# A nanobody against a bacterial methyltransferase domain

The target is a bacterial protein annotated as the DNA binding domain of 6-O-methylguanine DNA methyltransferase. The nanobody's site spans a helix near the N-terminus, the end of another helix, neighbouring loops and the C-terminal tail.

Target sequence: MAVDIASFRKDVYSIVASIPRGRVLSYGQVAWLTGHPTHCRLVGSVLHGAAESDGLPCHRVVNSAGRTVPGWQEQRRLLEAEGITFRPNGCVDMKKWQWKLE

Starting nanobody: ELQLVESGGGLVQAGGSLTVSCAASGFLGNIKGMGWSRQAPGKERELVAMITSRGIIAYADTVEGRFTISRDNAKNTLYLQMNSLKPEDTAMYYCVALRLVPGTRYDALEIYWGQGTQVTVSG

In silico complex, binder last:
């Protein structure tokens, strides 16, 4: 099926806005929750377009290994302020902090 | 409000088959998708199958080719047919439903879980 970009973007924003403080999702998980599990790269593209003034907690989305966005130095600080811990390799401890949808 | 009730769990021999069901009732509007998750003893909850309102299906690699998700819209019932069952498929199986409802700035994601049905595979 073709992806309706406007509908996909709205769903991505709604899912990301729903991530609780102190939890993370991966791009693949967000894609899965939109009903388009094969579109994780499109999730990234959509989130790059999000305005910070909208209050969307984009910092709570990391890759499947828990790696933050290269060049976004504040992302780690924002996550640590929420109590999230990082492994020595610089990735979020996904087993501990991944949102389980509870 | 939306309620999910699973049934059909039980004890089955390795290599056997079992179908679990999830009856949805209450307000059914705006469901984006439904699926099955499982939790084995001492393990994290794992999503195994999903079907969206548009009919897109996805499976976890661990079950693809053995499990089939389907939906009967007339009965508001979701099914998971499980074939070639292995002892490692032993788990509590939960129905999950996802809904987006109108919010102020963004729609709100509502997530509904059933109470689960136990599947035990002896080998």
């Amino acid at each position: 099926m073709a992806v309706d970009i406007a509908s996909f973007r709205k769903d991505v924003y709604s899912i990301v806005a729903s991530i609780p403080r102190g939890r993370v999702l991966s791009y693949g998980q967000v894609a899965w929750l939109t009903g388009h599990p094969t579109h994780c790269r499109l999730v990234g593209s959509v989130l790059h377009g999000a305005a910070e003034s909208d209050g969307l907690p984009c910092h709570r989305v990391v890759n499947s290994a828990g790696r933050t966005v290269p060049g976004w130095q504040e992302q780690r600080r924002l996550l640590e302020a929420e109590g999230i811990t990082f492994r020595p390799n610089g990735c979020v401890d996904m087993k501990k902090w991944q949102w389980k949808l509870e | 409000e939306l309620q999910l009730v699973e049934s059909g769990g039980g004890l089955v021999q390795a290599g056997g088959s079992l179908t679990v069901s999830c009856a949805a009732s209450g307000f059914l509007g705006n469901i984006k998708g439904m699926g099955w998750s499982r939790q084995a003893p001492g393990k994290e909850r794992e999503l195994v199958a999903m079907i969206t309102s548009r009919g897109i299906i996805a499976y976890a690699d661990t079950v693809e080719g053995r499990f089939t998700i389907s939906r009967d819209n007339a009965k508001n019932t979701l099914y998971l047919q499980m074939n070639s069952l292995k002892p490692e498929d032993t788990a509590m199986y939960y129905c999950v439903a996802l809904r987006l409802v109108p919010g102020t700035r963004y729609d709100a994601l509502e997530i509904y879980w059933g109470q689960g049905t136990q599947v035990t595979v002896s080998g």

All structures here are computed, and each change in binding is a model's assessment of the interface, not a measurement. Numbering is sequential along each chain and follows no antibody scheme. Each design is one mutation away from the parent sequence, meaning the best design so far, and is compared with it.

## CDR contacts across the helices and loops

The first design carries R105H in CDR3, and predicted binding is about the same. Arg105 rests against target Asp54 and hydrogen bonds to its backbone, whereas histidine makes no lasting contact. That interaction seems to contribute little.

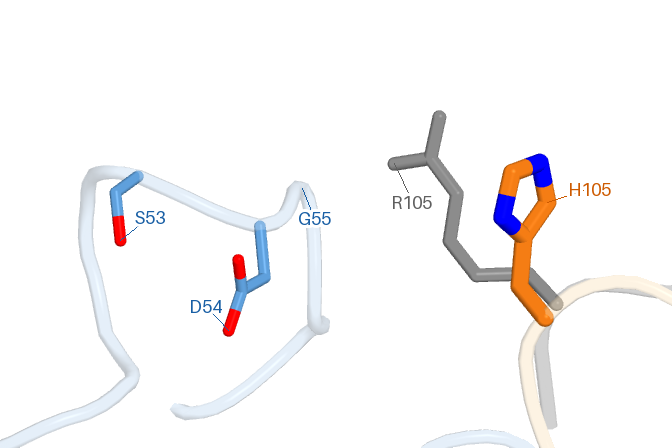
R105H beside target Ser53, Asp54 and Gly55, with the old side chain gray, the new one orange and target residues blue. In every panel, a dashed line is a polar contact in that particular model; the description keeps to bonds found in a majority of the models.

In CDR1, the predicted effect of K32R is neutral. Arginine keeps the lysine's salt bridge to target Asp11 and adds a hydrogen bond to the backbone of Thr34. Elsewhere, binder Leu98 gains a contact while binder Leu47, Ala58 and Arg105 lose interactions, so the changes may cancel.

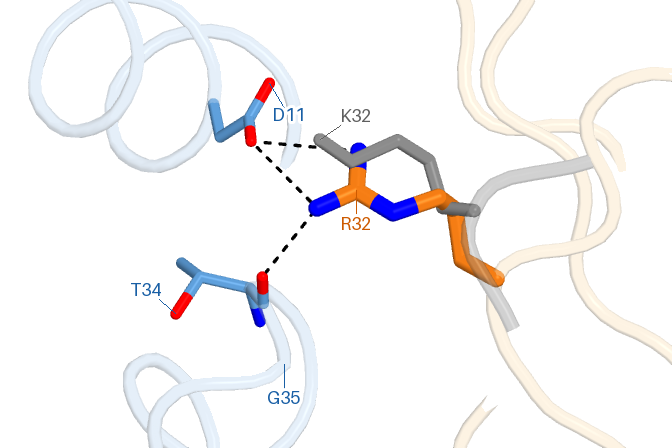
K32R with target Asp11, Thr34 and Gly35.

M50F, in CDR2, is expected to leave affinity where it is. Methionine and phenylalanine both lie against target Trp32, and the aromatic ring apparently offers nothing beyond what the flexible hydrophobic chain supplies.

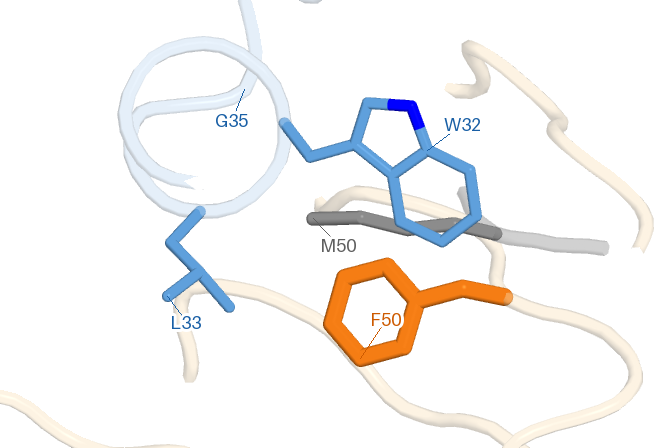
M50F near target Trp32, Leu33 and Gly35.

Further along CDR2, the R54H design is predicted to bind about as well as the parent sequence. Arg54 leans on target Met1, while histidine finds no steady partner. Chain ends are often mobile, which could make this contact cheap to lose.

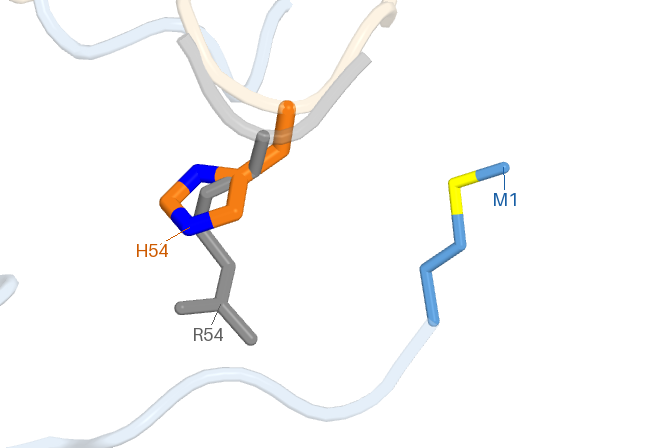
R54H and target Met1.

D107S in CDR3 makes no real difference to predicted binding. Serine gives up the salt bridge to target Lys10 but keeps the backbone hydrogen bond to Ser14. Binder Leu47 and Ala58 also come away from target Trp32 and Pro37. The negative charge looks dispensable.

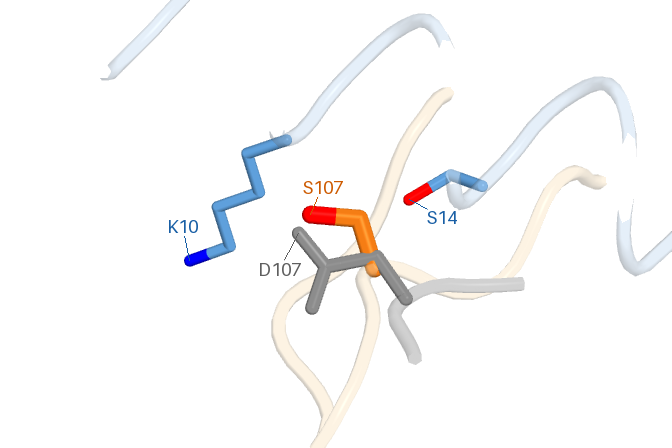
D107S with target Lys10 and Ser14.

With D107L, predicted binding is weaker. Leucine loses both the salt bridge and the backbone hydrogen bond, and only grazes target Ser14. Binder Arg105 also loses its hydrogen bond to target Asp54. Since serine manages without the charge, the likelier problem is that a bulkier, nonpolar side chain shifts the loop off the helix.

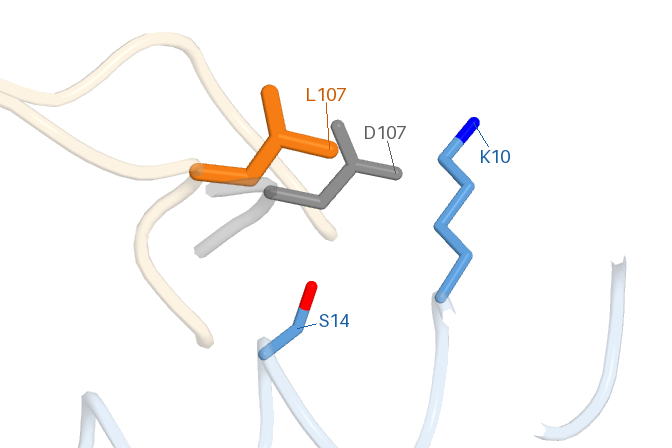
D107L with target Lys10 and Ser14.

The nearby CDR3 mutation L109I leaves expected affinity essentially unchanged. Leu109 hydrogen bonds through its backbone to target Ser18, while isoleucine instead nestles against Ser14, Ile15 and Ser18. This looks like an even trade of a polar bond for packing.

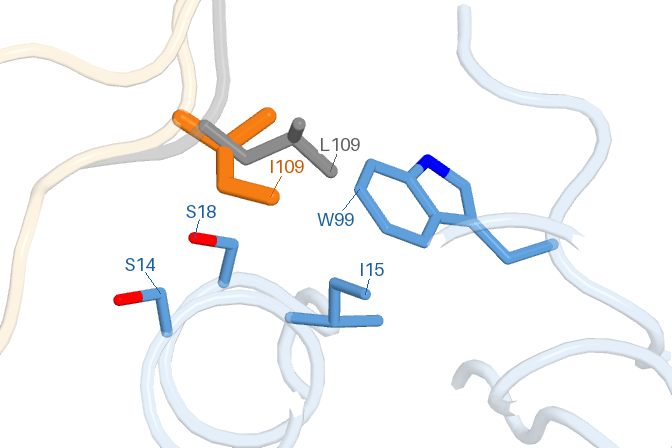
L109I among target Ser14, Ile15, Ser18 and Trp99.

For T52R in CDR2, the predicted effect is neutral. Threonine simply sits against target Gly35. Arginine keeps that contact, forms a salt bridge with Asp11, lies along Thr34, and hydrogen bonds to His36 and the Thr34 backbone. Binder Asp107, however, loses its salt bridge to target Lys10. The cost of ordering and desolvating a long charged side chain may offset the added contacts.

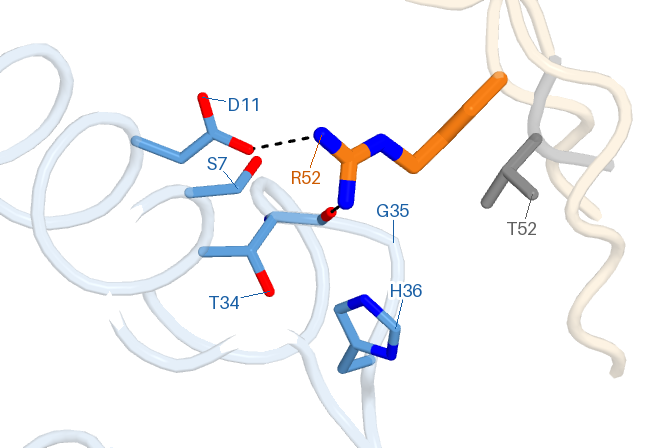
T52R with target Ser7, Asp11, Thr34, Gly35 and His36.

R54Y is predicted to bind neither better nor worse. Tyrosine preserves the arginine's contact with target Met1 and also reaches His36, but covering that extra surface brings no evident benefit.

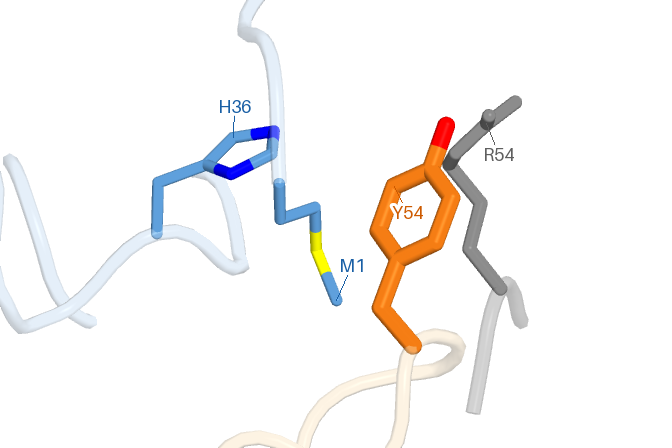
R54Y next to target Met1 and His36.

Also in CDR2, I56L has no appreciable predicted effect. Isoleucine only brushes target Gly35 and His36, and leucine is just as loosely placed against those residues and Met1. A salt bridge appears between binder Arg105 and target Asp54, without improving the overall result.

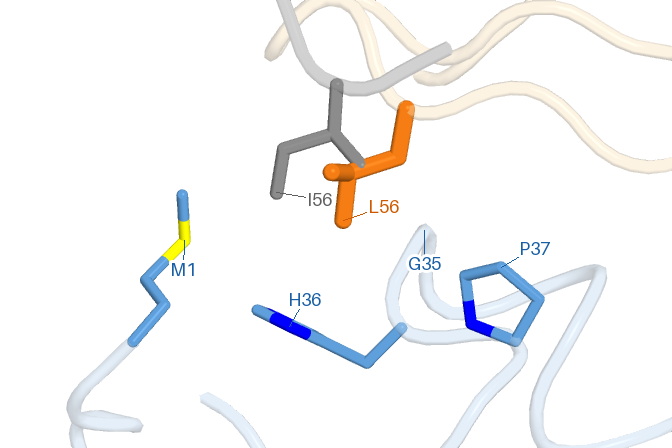
I56L near target Met1, Gly35, His36 and Pro37.

## CDR3 at the hydrophobic patches

Predicted binding holds steady with Y106H. Tyr106 sits on a patch formed by target Tyr13, Ala17 and Leu56, and hydrogen bonds to the backbone of Asp54. Histidine covers the same patch and touches Asp54 without that bond, suggesting that the ring matters more than the hydroxyl.

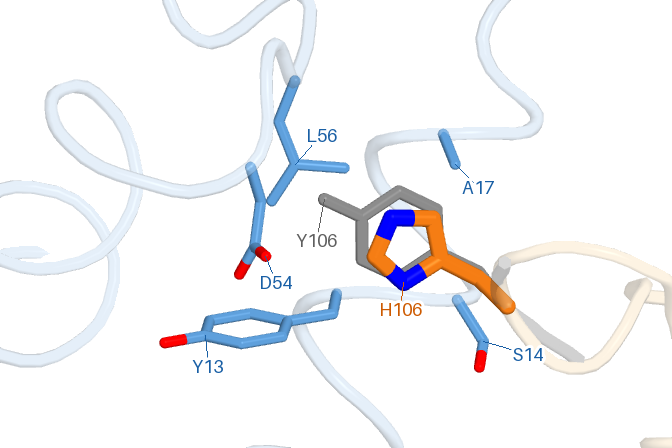
Y106H with target Tyr13, Ser14, Ala17, Asp54 and Leu56.

I111Y is expected to reduce affinity. Ile111 fits against Trp99 and Leu101 in the target's tail. With tyrosine, the modelled complex is too uncertain for its contacts to be read. The large ring may not fit, though that is only an inference. The starting nanobody is still the parent sequence.

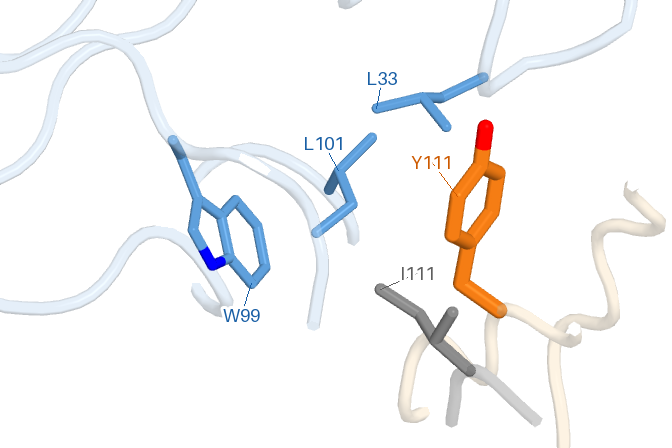
I111Y with target Leu33, Trp99 and Leu101.

## Around target Asp11 and the C-terminal tail

The K32H design is predicted to bind better, and it becomes the parent sequence. This CDR1 position exchanges its salt bridge to target Asp11 for a hydrogen bond to the backbone of Leu33 and packing against Thr34. Backbone carbonyls at the end of a helix often lack partners, and a compact ring may serve one at little cost in flexibility. Arginine also reaches the backbone here without a predicted gain, so histidine's shape probably matters too.

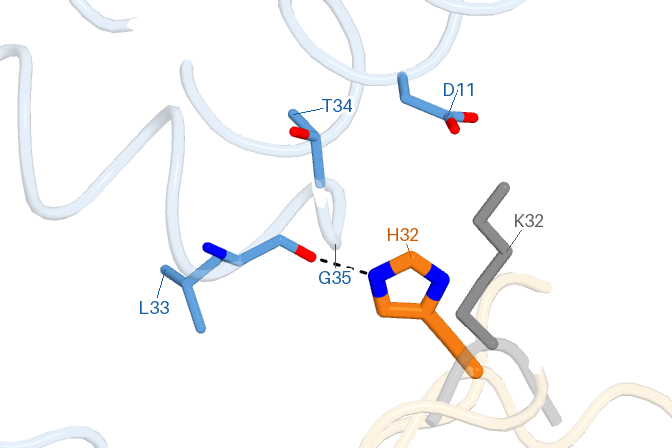
K32H beside target Asp11, Leu33, Thr34 and Gly35.

On this new background, R54Y again leaves predicted binding about level. The contacts differ this time: Arg54 now hydrogen bonds to target His36, and tyrosine bonds to Asp11 instead. One polar contact seems to substitute for the other, and arginine stays.

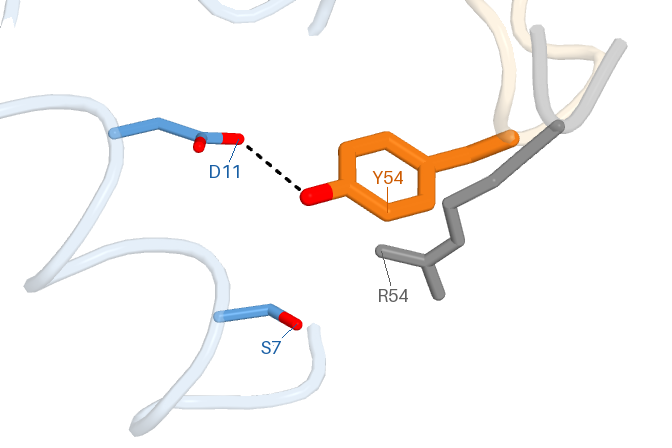
R54Y with target Ser7 and Asp11, the old binder superimposed on the new pose.

I111P in CDR3 has a large positive predicted effect and is carried forward with His32. Proline touches the same target residues as isoleucine, Trp99 and Leu101, so the local contacts do not explain the gain. Further away, binder His32 now presses against target Asp11, and the backbone of binder Tyr59 hydrogen bonds to target Trp32. A compact, rigid residue may set the base of CDR3 so that the whole nanobody seats better, which would also fit the result for bulky tyrosine.

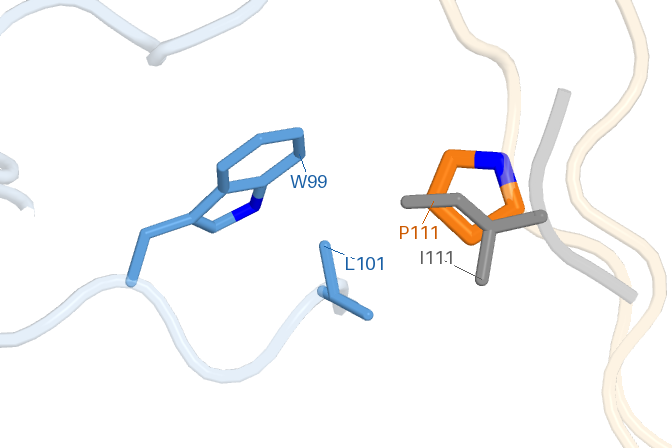
I111P with target Trp99 and Leu101.

With R54P, predicted binding is much weaker, and the mutation is dropped. In the current parent sequence Arg54 forms a salt bridge with target Asp11, whereas proline has no stable contact. Losing that bridge may matter, but proline also lacks a backbone NH and could distort the CDR2 turn. Histidine and tyrosine are tolerated on earlier backgrounds where Arg54 has no such bridge, so these designs cannot separate the two explanations.

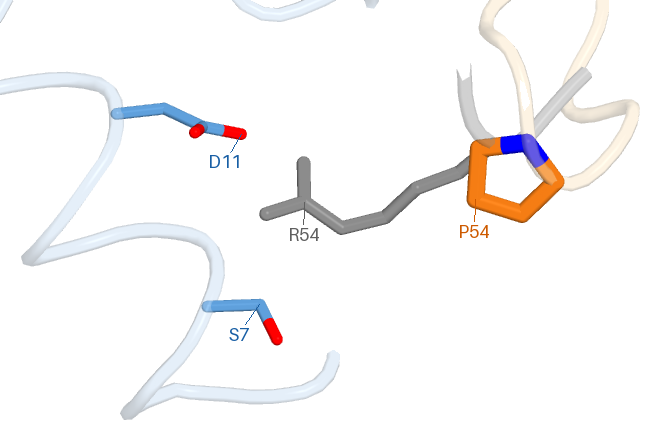
R54P with target Ser7 and Asp11.

## The target's His36 loop and Ser14

I56N is expected to enhance affinity, and it joins the parent sequence. By now Ile56 in CDR2 lies against target Met1, Gly35 and His36. Asparagine lets go of Met1, keeps the other contacts and adds a hydrogen bond to His36, while binder Arg54 gains contact with target Ser7. An amide probably suits this polar loop because it can hydrogen bond where the isoleucine and leucine side chains cannot.

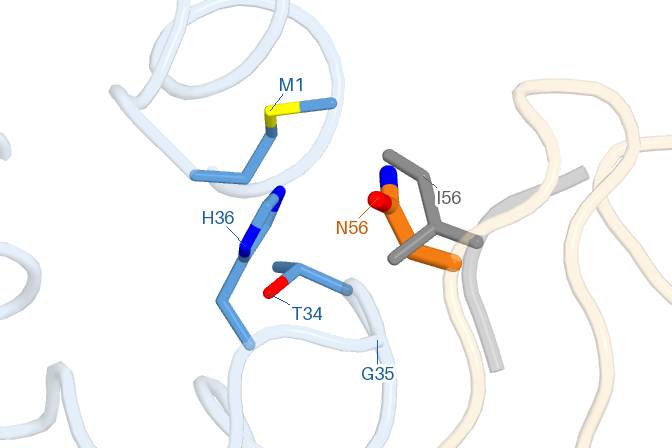
I56N near target Met1, Thr34, Gly35 and His36.

D107N in CDR3 is predicted to bind about equally well, so aspartate is retained. Both residues make the backbone hydrogen bond to target Ser14, although with asparagine, binder Arg105 loses its bond to the backbone of target Asp54. As with serine, a small neutral polar residue appears sufficient.

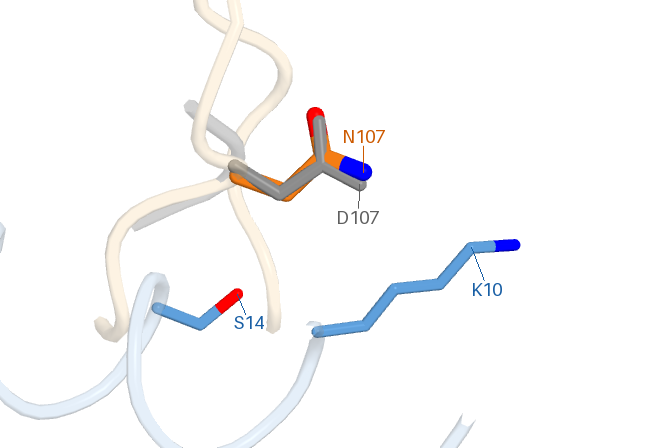
D107N with target Lys10 and Ser14.

## The interface as a whole

The best design of the series combines K32H, I56N and I111P. It is predicted to bind far better than the starting nanobody, and its interface is modelled with confidence.

Final sequence: ELQLVESGGGLVQAGGSLTVSCAASGFLGNIHGMGWSRQAPGKERELVAMITSRGNIAYADTVEGRFTISRDNAKNTLYLQMNSLKPEDTAMYYCVALRLVPGTRYDALEPYWGQGTQVTVSG

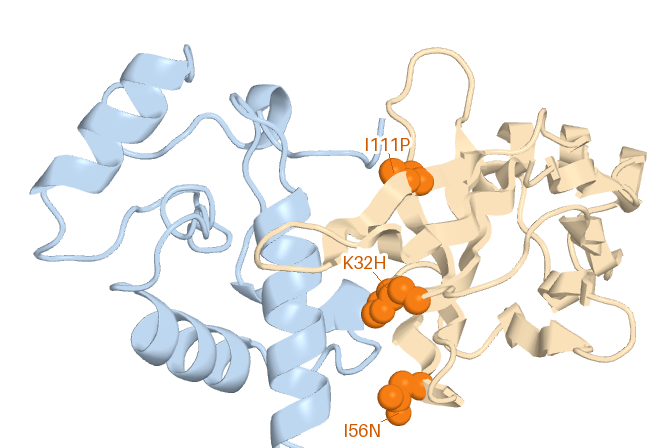
The whole final complex, with the target pale blue, the binder pale orange and the side chains from K32H, I56N and I111P as orange spheres.

The predictions favor a binder that combines nonpolar packing on target Trp32 and Leu101 with hydrogen bonds along the stretch from Trp32 to His36. Binder Leu47, Met50 and Ala58 surround the tryptophan, and phenylalanine is tolerated at position 50 in the starting design. At the tail, binder Pro111 and Trp113 meet target Leu101, while framework Glu44 pairs with target Lys100. Compact proline is the preferred residue at 111. For the polar contacts, the preference is for histidine at binder position 32, bonding to the target Leu33 backbone, and asparagine at 56, bonding to target His36. Binder Arg54 is worth keeping where it reaches target Ser7 and Asp11.

Along the target's N-terminal helix, the predictions favor keeping a ring at binder position 106, a small polar residue at 107 that preserves the backbone bond to target Ser14, and leucine or isoleucine at 109. Charge at 105 or 107 looks optional. The substitutions to avoid are leucine at 107, tyrosine at 111 and proline at 54, and adding contacts with a long arginine at 32 or 52 brings no predicted benefit.